The target was tyrosine/DOPA decarboxylase 1 from Liliopsida.

Target sequence: MAEQFERMVGMDERFEVVEPRRFALVCFRLRPKRGGSCEMNWKLLEAVNASGRAFMTHAVVEGKYVLRMAIGTSLTEERHVLGAWKVIQEMADGIVSEEDQ

Starting minibinder sequence: GPPLSPRDQKMVDEINAKIDEIFDQYGLDPYLKKALKKAVRNRAGKISAEEFEENLRMIFFVIFANAGMADDEAGIEEAVKKLTAIYKKYQ

Computed backbone of the complex, before any changes:
Amino acid sequence: MAEQFERMVGMDERFEVVEPRRFALVCFRLRPKRGGSCEMNWKLLEAVNASGRAFMTHAVVEGKYVLRMAIGTSLTEERHVLGAWKVIQEMADGIVSEEDQ
Amino acid sequence: GPPLSPRDQKMVDEINAKIDEIFDQYGLDPYLKKALKKAVRNRAGKISAEEFEENLRMIFFVIFANAGMADDEAGIEEAVKKLTAIYKKYQ
């Protein structure tokens, strides 16, 4: 499941995977070039978590605000992973579109 | 959002109290507690108990993983069932 989530993130040009995936944890962020400032990633985290449909944590690594998605292997089905990614994309659409203006 | 109905507000208050107990019991991150409470308020009365429970399983996996307890499946299940029981009581 985590490998599938990582692939979906990597296929969206707004995002980049940060560091290789380790265990069930995918680390990623909105690219700075595509409006992905620390503030934008913070806003994305807040919006996703407030939705109650997906949940993420963060870390600050070398000045980068990195989003962390933990994908459970025993409790998680593929539809939950796809749904979580859909929520992330929806929230990012609004945030990135505002930045590009 | 709009104000919750008195029934939904009572449900949320009871869920929030149980969230406090669970986070204290397992030593979970208070900043994730605040985010969870906001998520619950935003979904209160808008989803089925089944959807609430499924969302909580995903959420509590993240919360427990953040505490280094991703393999505590019994703890995750206990937390999810306690909160879902309250949600069901108000359906």

All structures and binding effects described here, however plausible, were computed rather than measured.

In trial 1, Ala35→Ser + Arg43→Gln + Asn55→Arg increased predicted affinity over the starting design and became the incumbent. Arg43, on binder helix 2, had sat close to the like-charged target Arg53, whereas the neutral Gln43 rested against target Gly52. Ser35 kept the contact with target Phe55, and Arg55, on helix 3, gave up a hydrogen bond to the target backbone at Gly52. Relief of charge repulsion was a likely contributor, although no mutation was tested alone.

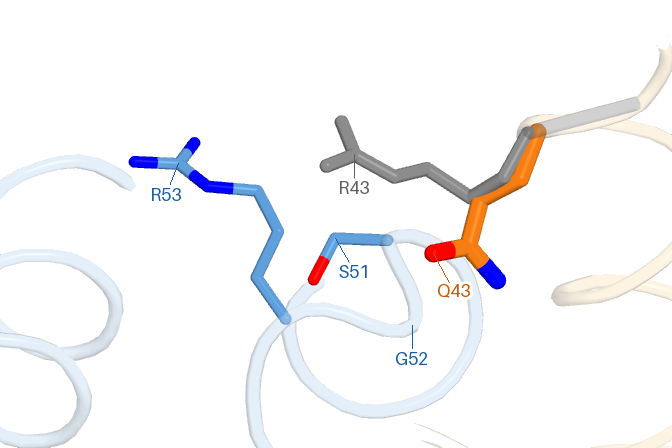
Arg43→Gln beside target Ser51, Gly52 and Arg53, with the old side chain in gray, the new one in orange and target residues in blue. Here and below, any dashes link polar atoms that lie close in one sampled model; the text counts only contacts that most of the models share.

Trial 2, Leu36→Glu + Ala39→Lys + Phe61→Tyr, ranked far worse than the incumbent and gave no reliable model of the complex. Binder Leu36 had grazed target Phe55, Ala39 had lain near target Asn49, Ala50 and Gly52, and Phe61 had covered target Ala70 to Gly72. Two new charges beside uncharged target residues may have been hard to accommodate.

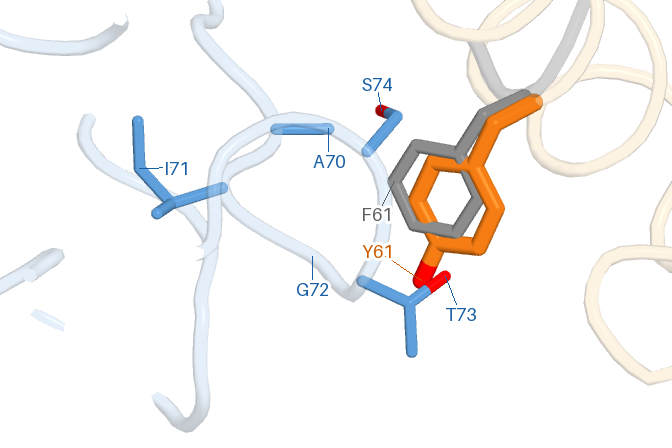
Phe61→Tyr, superimposed on the incumbent's pose, with target residues Ala70 to Ser74.

With Ser35→Ile + Lys38→Ser + Ile59→Met in trial 3, predicted affinity decreased sharply, and the binder could not be placed with confidence. In the incumbent, Lys38 formed a salt bridge with target Glu46, which serine could not replace. Binder Ser35 and Ile59 both touched target Phe55, so reshaping them may also have spoiled the fit around that ring.

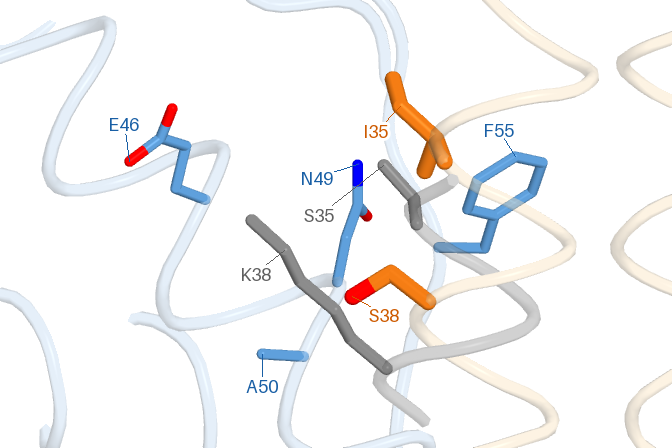
Ser35→Ile and Lys38→Ser with target Glu46, Asn49, Ala50 and Phe55.

Leu36→Tyr + Lys38→Leu + Gln43→Met ranked far worse in trial 4. Leu38 still met target Ala50 but could not pair with Glu46, while Met43 only brushed target Ser51 and Gly52. The larger Tyr36 gained no real hold on target Phe55. New contacts from binder Tyr31 to target His58 and from Ser35 to target Asn49 apparently did not compensate.

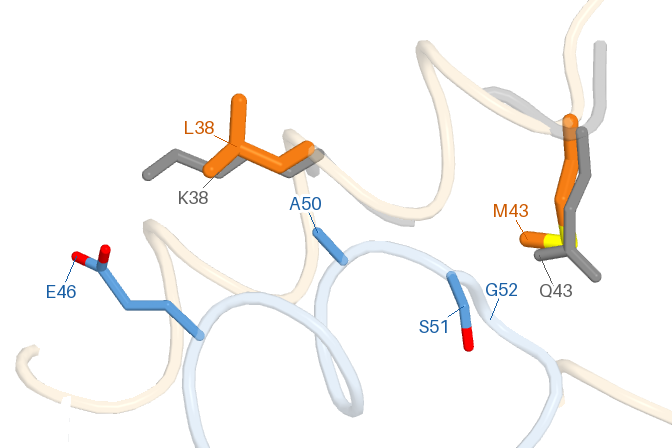
Lys38→Leu and Gln43→Met near target Glu46, Ala50, Ser51 and Gly52.

Trial 5 introduced Leu32→Ala + Asn42→Pro + Gln43→Tyr, and predicted affinity decreased greatly, leaving the binding mode uncertain. Binder Leu32 had packed against target Phe55 and Thr57, and Asn42 had hydrogen-bonded to the backbone of target Ala50. Proline could not donate that bond and may have distorted helix 2, just beside the newly bulky position 43.

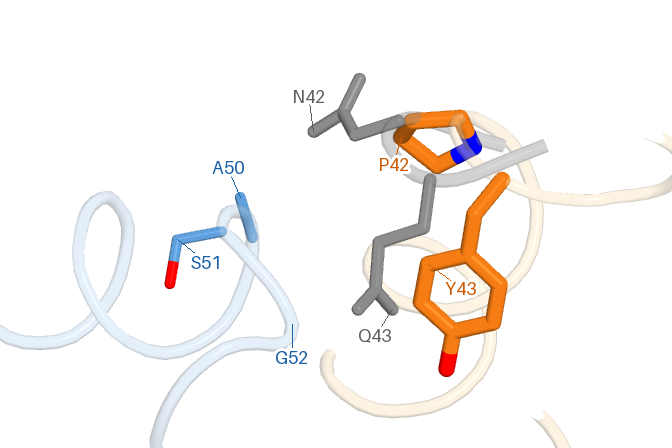
Gln43→Tyr and Asn42→Pro with target Ala50, Ser51 and Gly52.

In trial 6, Leu36→Ile + Ala39→Leu + Val62→Tyr ranked far worse, and no dependable pose emerged. Binder Val62 had rested on target Phe55, and Ala39 had faced the stretch around target Ala50. Enlarging both side chains may have kept helices 2 and 3 from settling against the target.

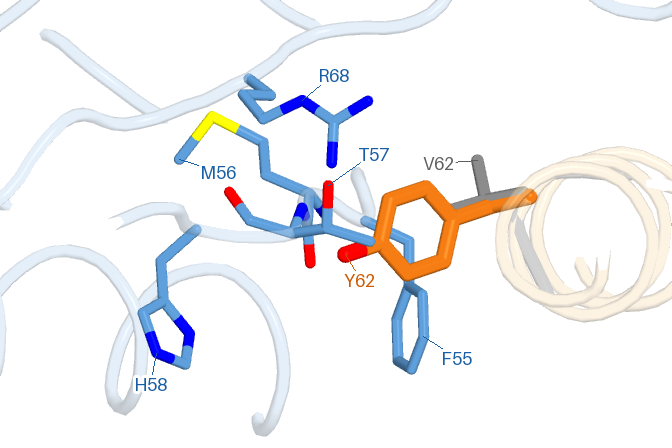
Val62→Tyr, overlaid on the incumbent's pose, with target Phe55, Met56, Thr57, His58 and Arg68.

Ala39→Phe + Asn42→Ile + Val62→Ala caused a large decrease in predicted affinity in trial 7. Phe39 reached target Gly52, but Ile42 lost the backbone hydrogen bond to target Ala50, and the short Ala62 scarcely reached target Phe55. Binder Glu54 also lost its salt bridge to target Arg79 and its hydrogen bond to target His80, suggesting that the binder had shifted.

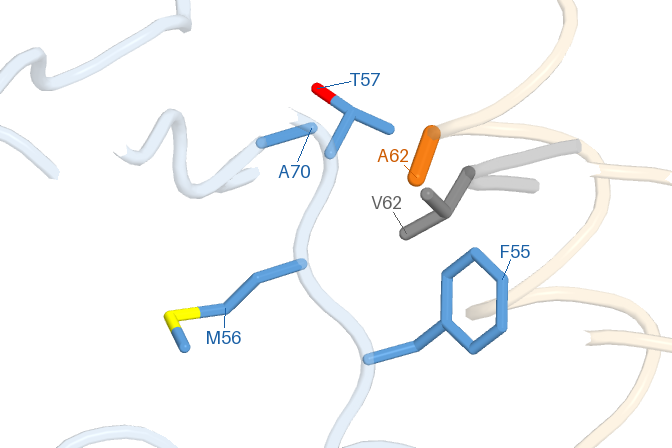
Val62→Ala among target Phe55, Met56, Thr57 and Ala70.

Trial 8, Lys38→Arg + Glu54→Ser + Phe61→Tyr, ranked about level with the incumbent, which was retained. Arg38 preserved the salt bridge to target Glu46, and Tyr61 covered target Ala70 to Gly72 as phenylalanine had, making it an unlikely sole cause of the result in trial 2. Ser54 lost the bonds to target Arg79 and His80, so these seemed dispensable, unless the other mutations offset their loss.

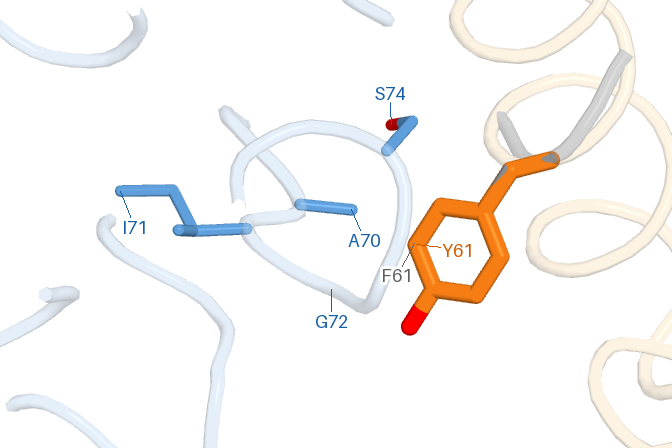
Phe61→Tyr with target Ala70, Ile71, Gly72 and Ser74.

In trial 9, Lys38→Met + Glu54→Tyr + Arg57→Tyr decreased predicted affinity. Both salt bridges, to target Glu46 and Arg79, disappeared, and binder Phe61 lost contact with target Ala70. Tyr54 instead bonded to the backbone of target Ser74 and leaned on His80, while Tyr57 added little. Set against trial 8, the result suggested that the charge at binder position 38 mattered more than that at 54.

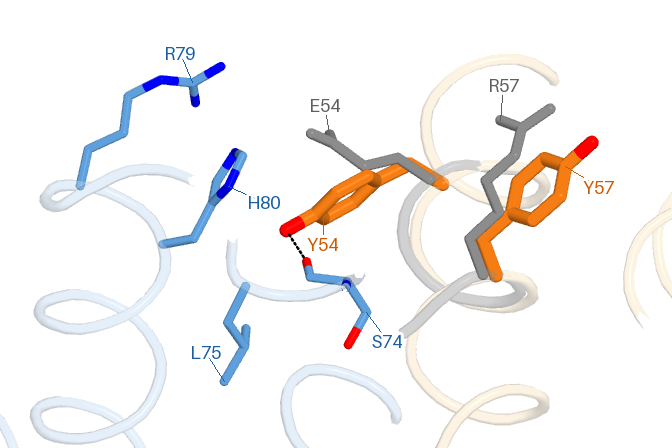
Glu54→Tyr and Arg57→Tyr near target Ser74, Leu75, Arg79 and His80.

Asp8→Asn + Lys34→Arg + Val62→Asn ranked better in trial 10, and all three mutations were carried into the new incumbent. Asn62 kept valine's contact with target Phe55 while adding packing against target Ala70 and a hydrogen bond to its backbone. An amide satisfying a backbone polar group offered the most direct explanation. Binder positions 8 and 34 had no stable target contact before or after, but indirect effects could not be excluded.

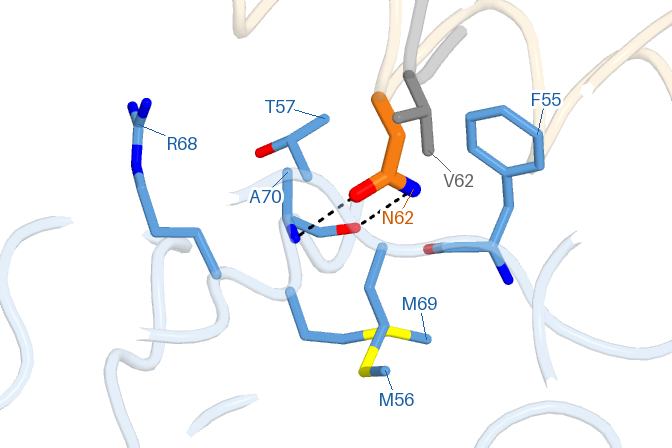
Val62→Asn with target Phe55 to Thr57 and Arg68 to Ala70.

Trial 11, Gln25→Lys + Leu32→Asn + Lys46→Val, left predicted affinity essentially unchanged and was not adopted. Binder positions 25 and 46 stayed out of the interface. Asn32 still touched target Phe55 but no longer Thr57, implying that this position did not strictly need a hydrophobic side chain.

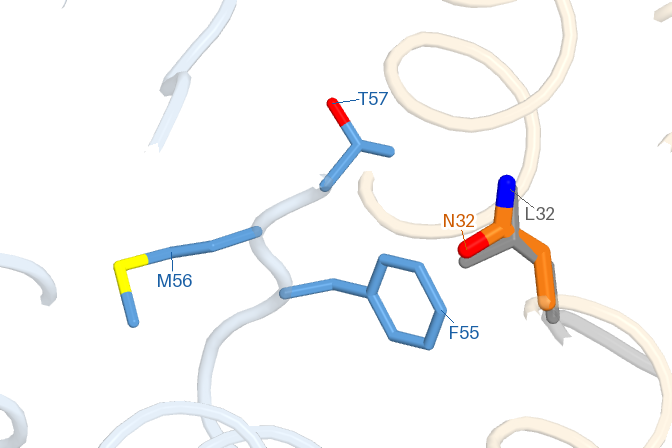
Leu32→Asn beside target Phe55, Met56 and Thr57.

With Tyr31→Trp + Arg55→Trp + Phe61→Leu, the trial 12 design ranked far worse. Trp31 kept target Leu45 and reached His58, but lost tyrosine's hydrogen bond to target Glu46. Leu61 touched target Ala70 and Thr73 while leaving Ile71 and Gly72, where a flat ring probably fitted better. These losses may have outweighed the additions, which included a hydrogen bond from Trp55 to the backbone of target Gly52.

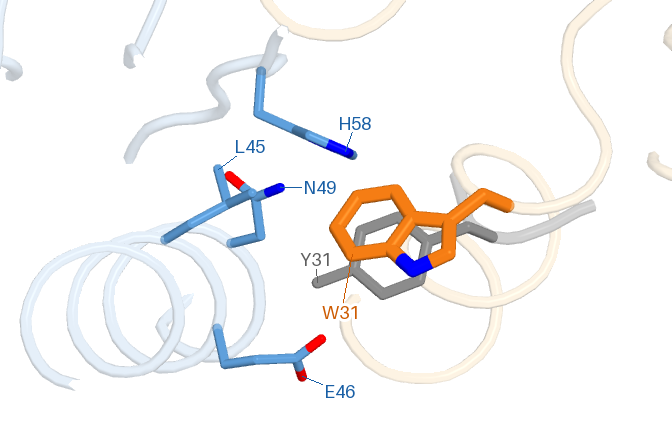
Tyr31→Trp with target Leu45, Glu46, Asn49 and His58.

Gln25→Lys + Ile47→Val + Met58→Gln made no clear difference to the ranking in trial 13, so the incumbent stood. Only position 58 engaged the target, trading methionine's contact with target Ala54 for a hydrogen bond to target Thr76 and packing against His80. The exchange appeared roughly even.

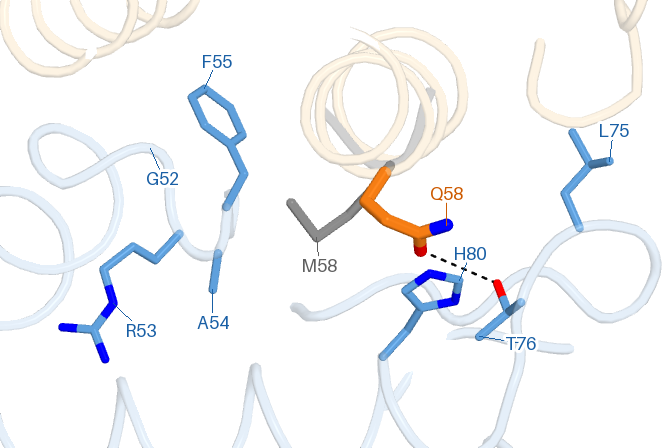
Met58→Gln with surrounding target residues, including Ala54, Thr76 and His80.

Trial 14 combined Tyr31→Asp + Glu54→Arg + Arg55→Lys, and predicted affinity decreased. Asp31 lost the contacts with target Leu45 and Glu46, plausibly because it was short and shared the glutamate's charge. Arg54 lay against target His80 but could not pair with Arg79, and Lys55 only skimmed target Arg53, against which the incumbent's arginine had packed. Binder Asn62 also slipped off target Phe55.

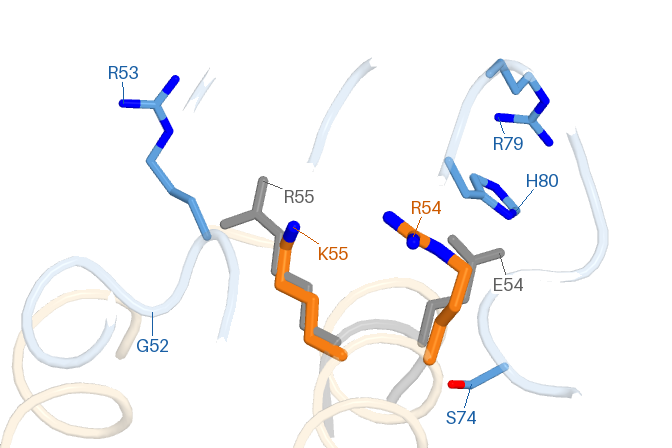
Glu54→Arg and Arg55→Lys with target Gly52, Arg53, Ser74, Arg79 and His80.

In trial 15, Phe60→Leu + Asn62→Gln + Met69→Leu ranked about the same as the incumbent and did not replace it. Gln62 reproduced asparagine's packing and its hydrogen bond to the backbone of target Ala70, suggesting that the amide mattered more than the exact side-chain length. Binder positions 60 and 69 made no lasting target contact in either design.

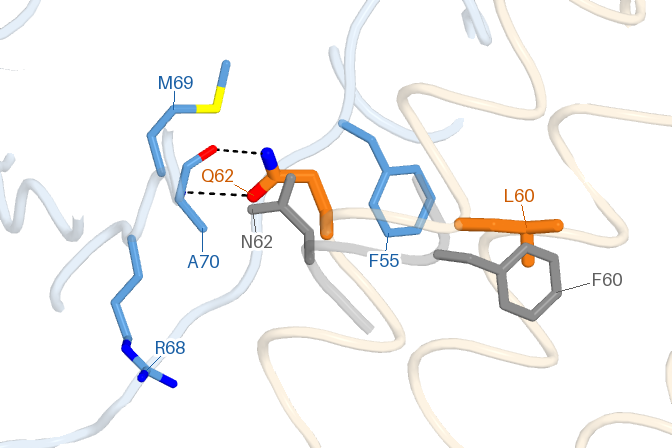
Asn62→Gln and Phe60→Leu with target Phe55, Arg68, Met69 and Ala70.

Leu32→Ile + Gln43→Leu + Arg57→Glu ranked worse in trial 16. Ile32 retained target Phe55 and Thr57, Leu43 retained target Gly52, and Glu57 came just within reach of target Leu75. Binder Arg55 and Asn66 even gained hydrogen bonds, to target Gly52 and Arg68 respectively. The contacts did not explain the decline.

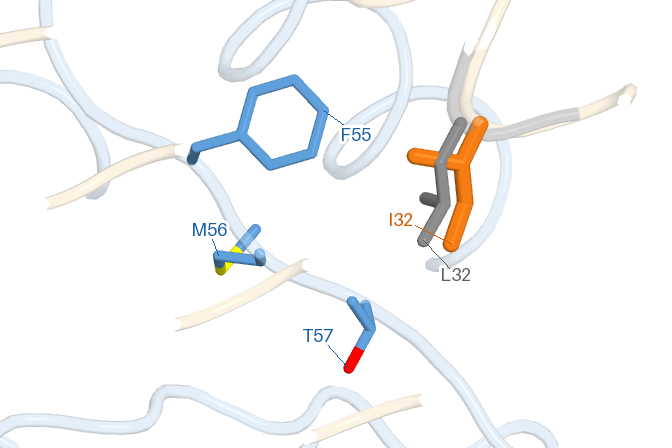
Leu32→Ile next to target Phe55, Met56 and Thr57.

Trial 17, Ala39→Tyr + Phe61→Glu + Asn62→Ala, decreased predicted affinity steeply. Glu61 bonded to target Thr73 but abandoned the Ala70 to Gly72 surface, and Ala62 lost the hydrogen bond to target Ala70 along with close packing against Phe55. Tyr39 reached target Gly52, which presumably could not make up for the looser seating of helix 3.

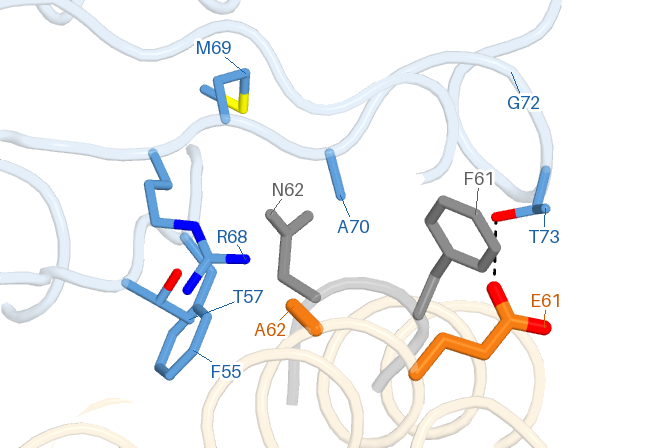
Phe61→Glu and Asn62→Ala with target residues including Phe55, Ala70, Gly72 and Thr73.

In trial 18, Ala39→Leu + Asn42→Tyr + Met58→Ile ranked far worse. Leu39 pressed against target Ala50, while Tyr42 lost the hydrogen bond to that residue and Ile58 moved to target Ser74. Binder Lys38 and Gln43 also lost their packing against target Ala50 and Gly52, consistent with added bulk propping helix 2 away from the surface.

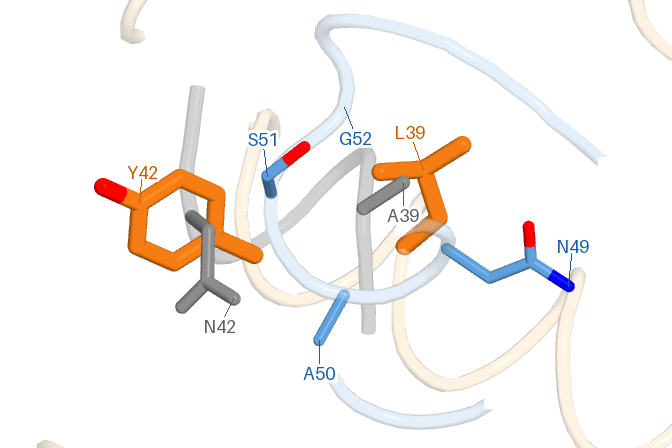
Ala39→Leu and Asn42→Tyr along target Asn49 to Gly52.

The best design overall came from trial 10. It ranked better than the starting design, had a confidently predicted interface, and carried Asp8→Asn + Lys34→Arg + Ala35→Ser + Arg43→Gln + Asn55→Arg + Val62→Asn.

Final sequence: GPPLSPRNQKMVDEINAKIDEIFDQYGLDPYLKRSLKKAVRNQAGKISAEEFEERLRMIFFNIFANAGMADDEAGIEEAVKKLTAIYKKYQ

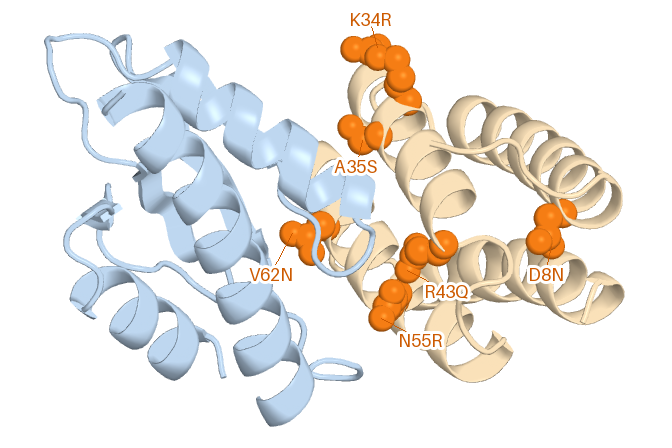
The whole final complex, with the target in pale blue, the binder in pale orange and side chains that differ from the start as orange spheres.

Taken together, the predictions favored a binder that surrounded target Phe55 using Leu32 and Ser35 from helix 2 and Ile59, Asn62 and Ile63 from helix 3. Because mutations always came in groups, each positional preference remained an inference. On helix 3, the favored features were an amide at position 62, Asn or Gln, bonding to the backbone of target Ala70, and an aromatic ring at 61, Phe or Tyr, lying over target Ala70 to Gly72. On helix 2, they were Tyr31 and a positive residue at 38 to engage target Glu46, a small residue at 39, Asn42 to bond to the backbone of target Ala50, and a neutral, polar Gln43 in place of the arginine near target Arg53. Binder positions 32, 54 and 58 accepted Asn, Ser and Gln respectively, although other replacements there appeared in designs that ranked worse.

The predictions disfavored every design that enlarged Ala39, replaced Leu36 or Asn42, removed the charge at 38 or the ring at 61, or put Ala or Tyr at 62. Extra contacts were not enough in themselves: a hydrogen bond from binder Asn66 to target Arg68 recurred without ever accompanying a better ranking. The modelled target favored a close fit and well-placed hydrogen bonds to its backbone over added bulk.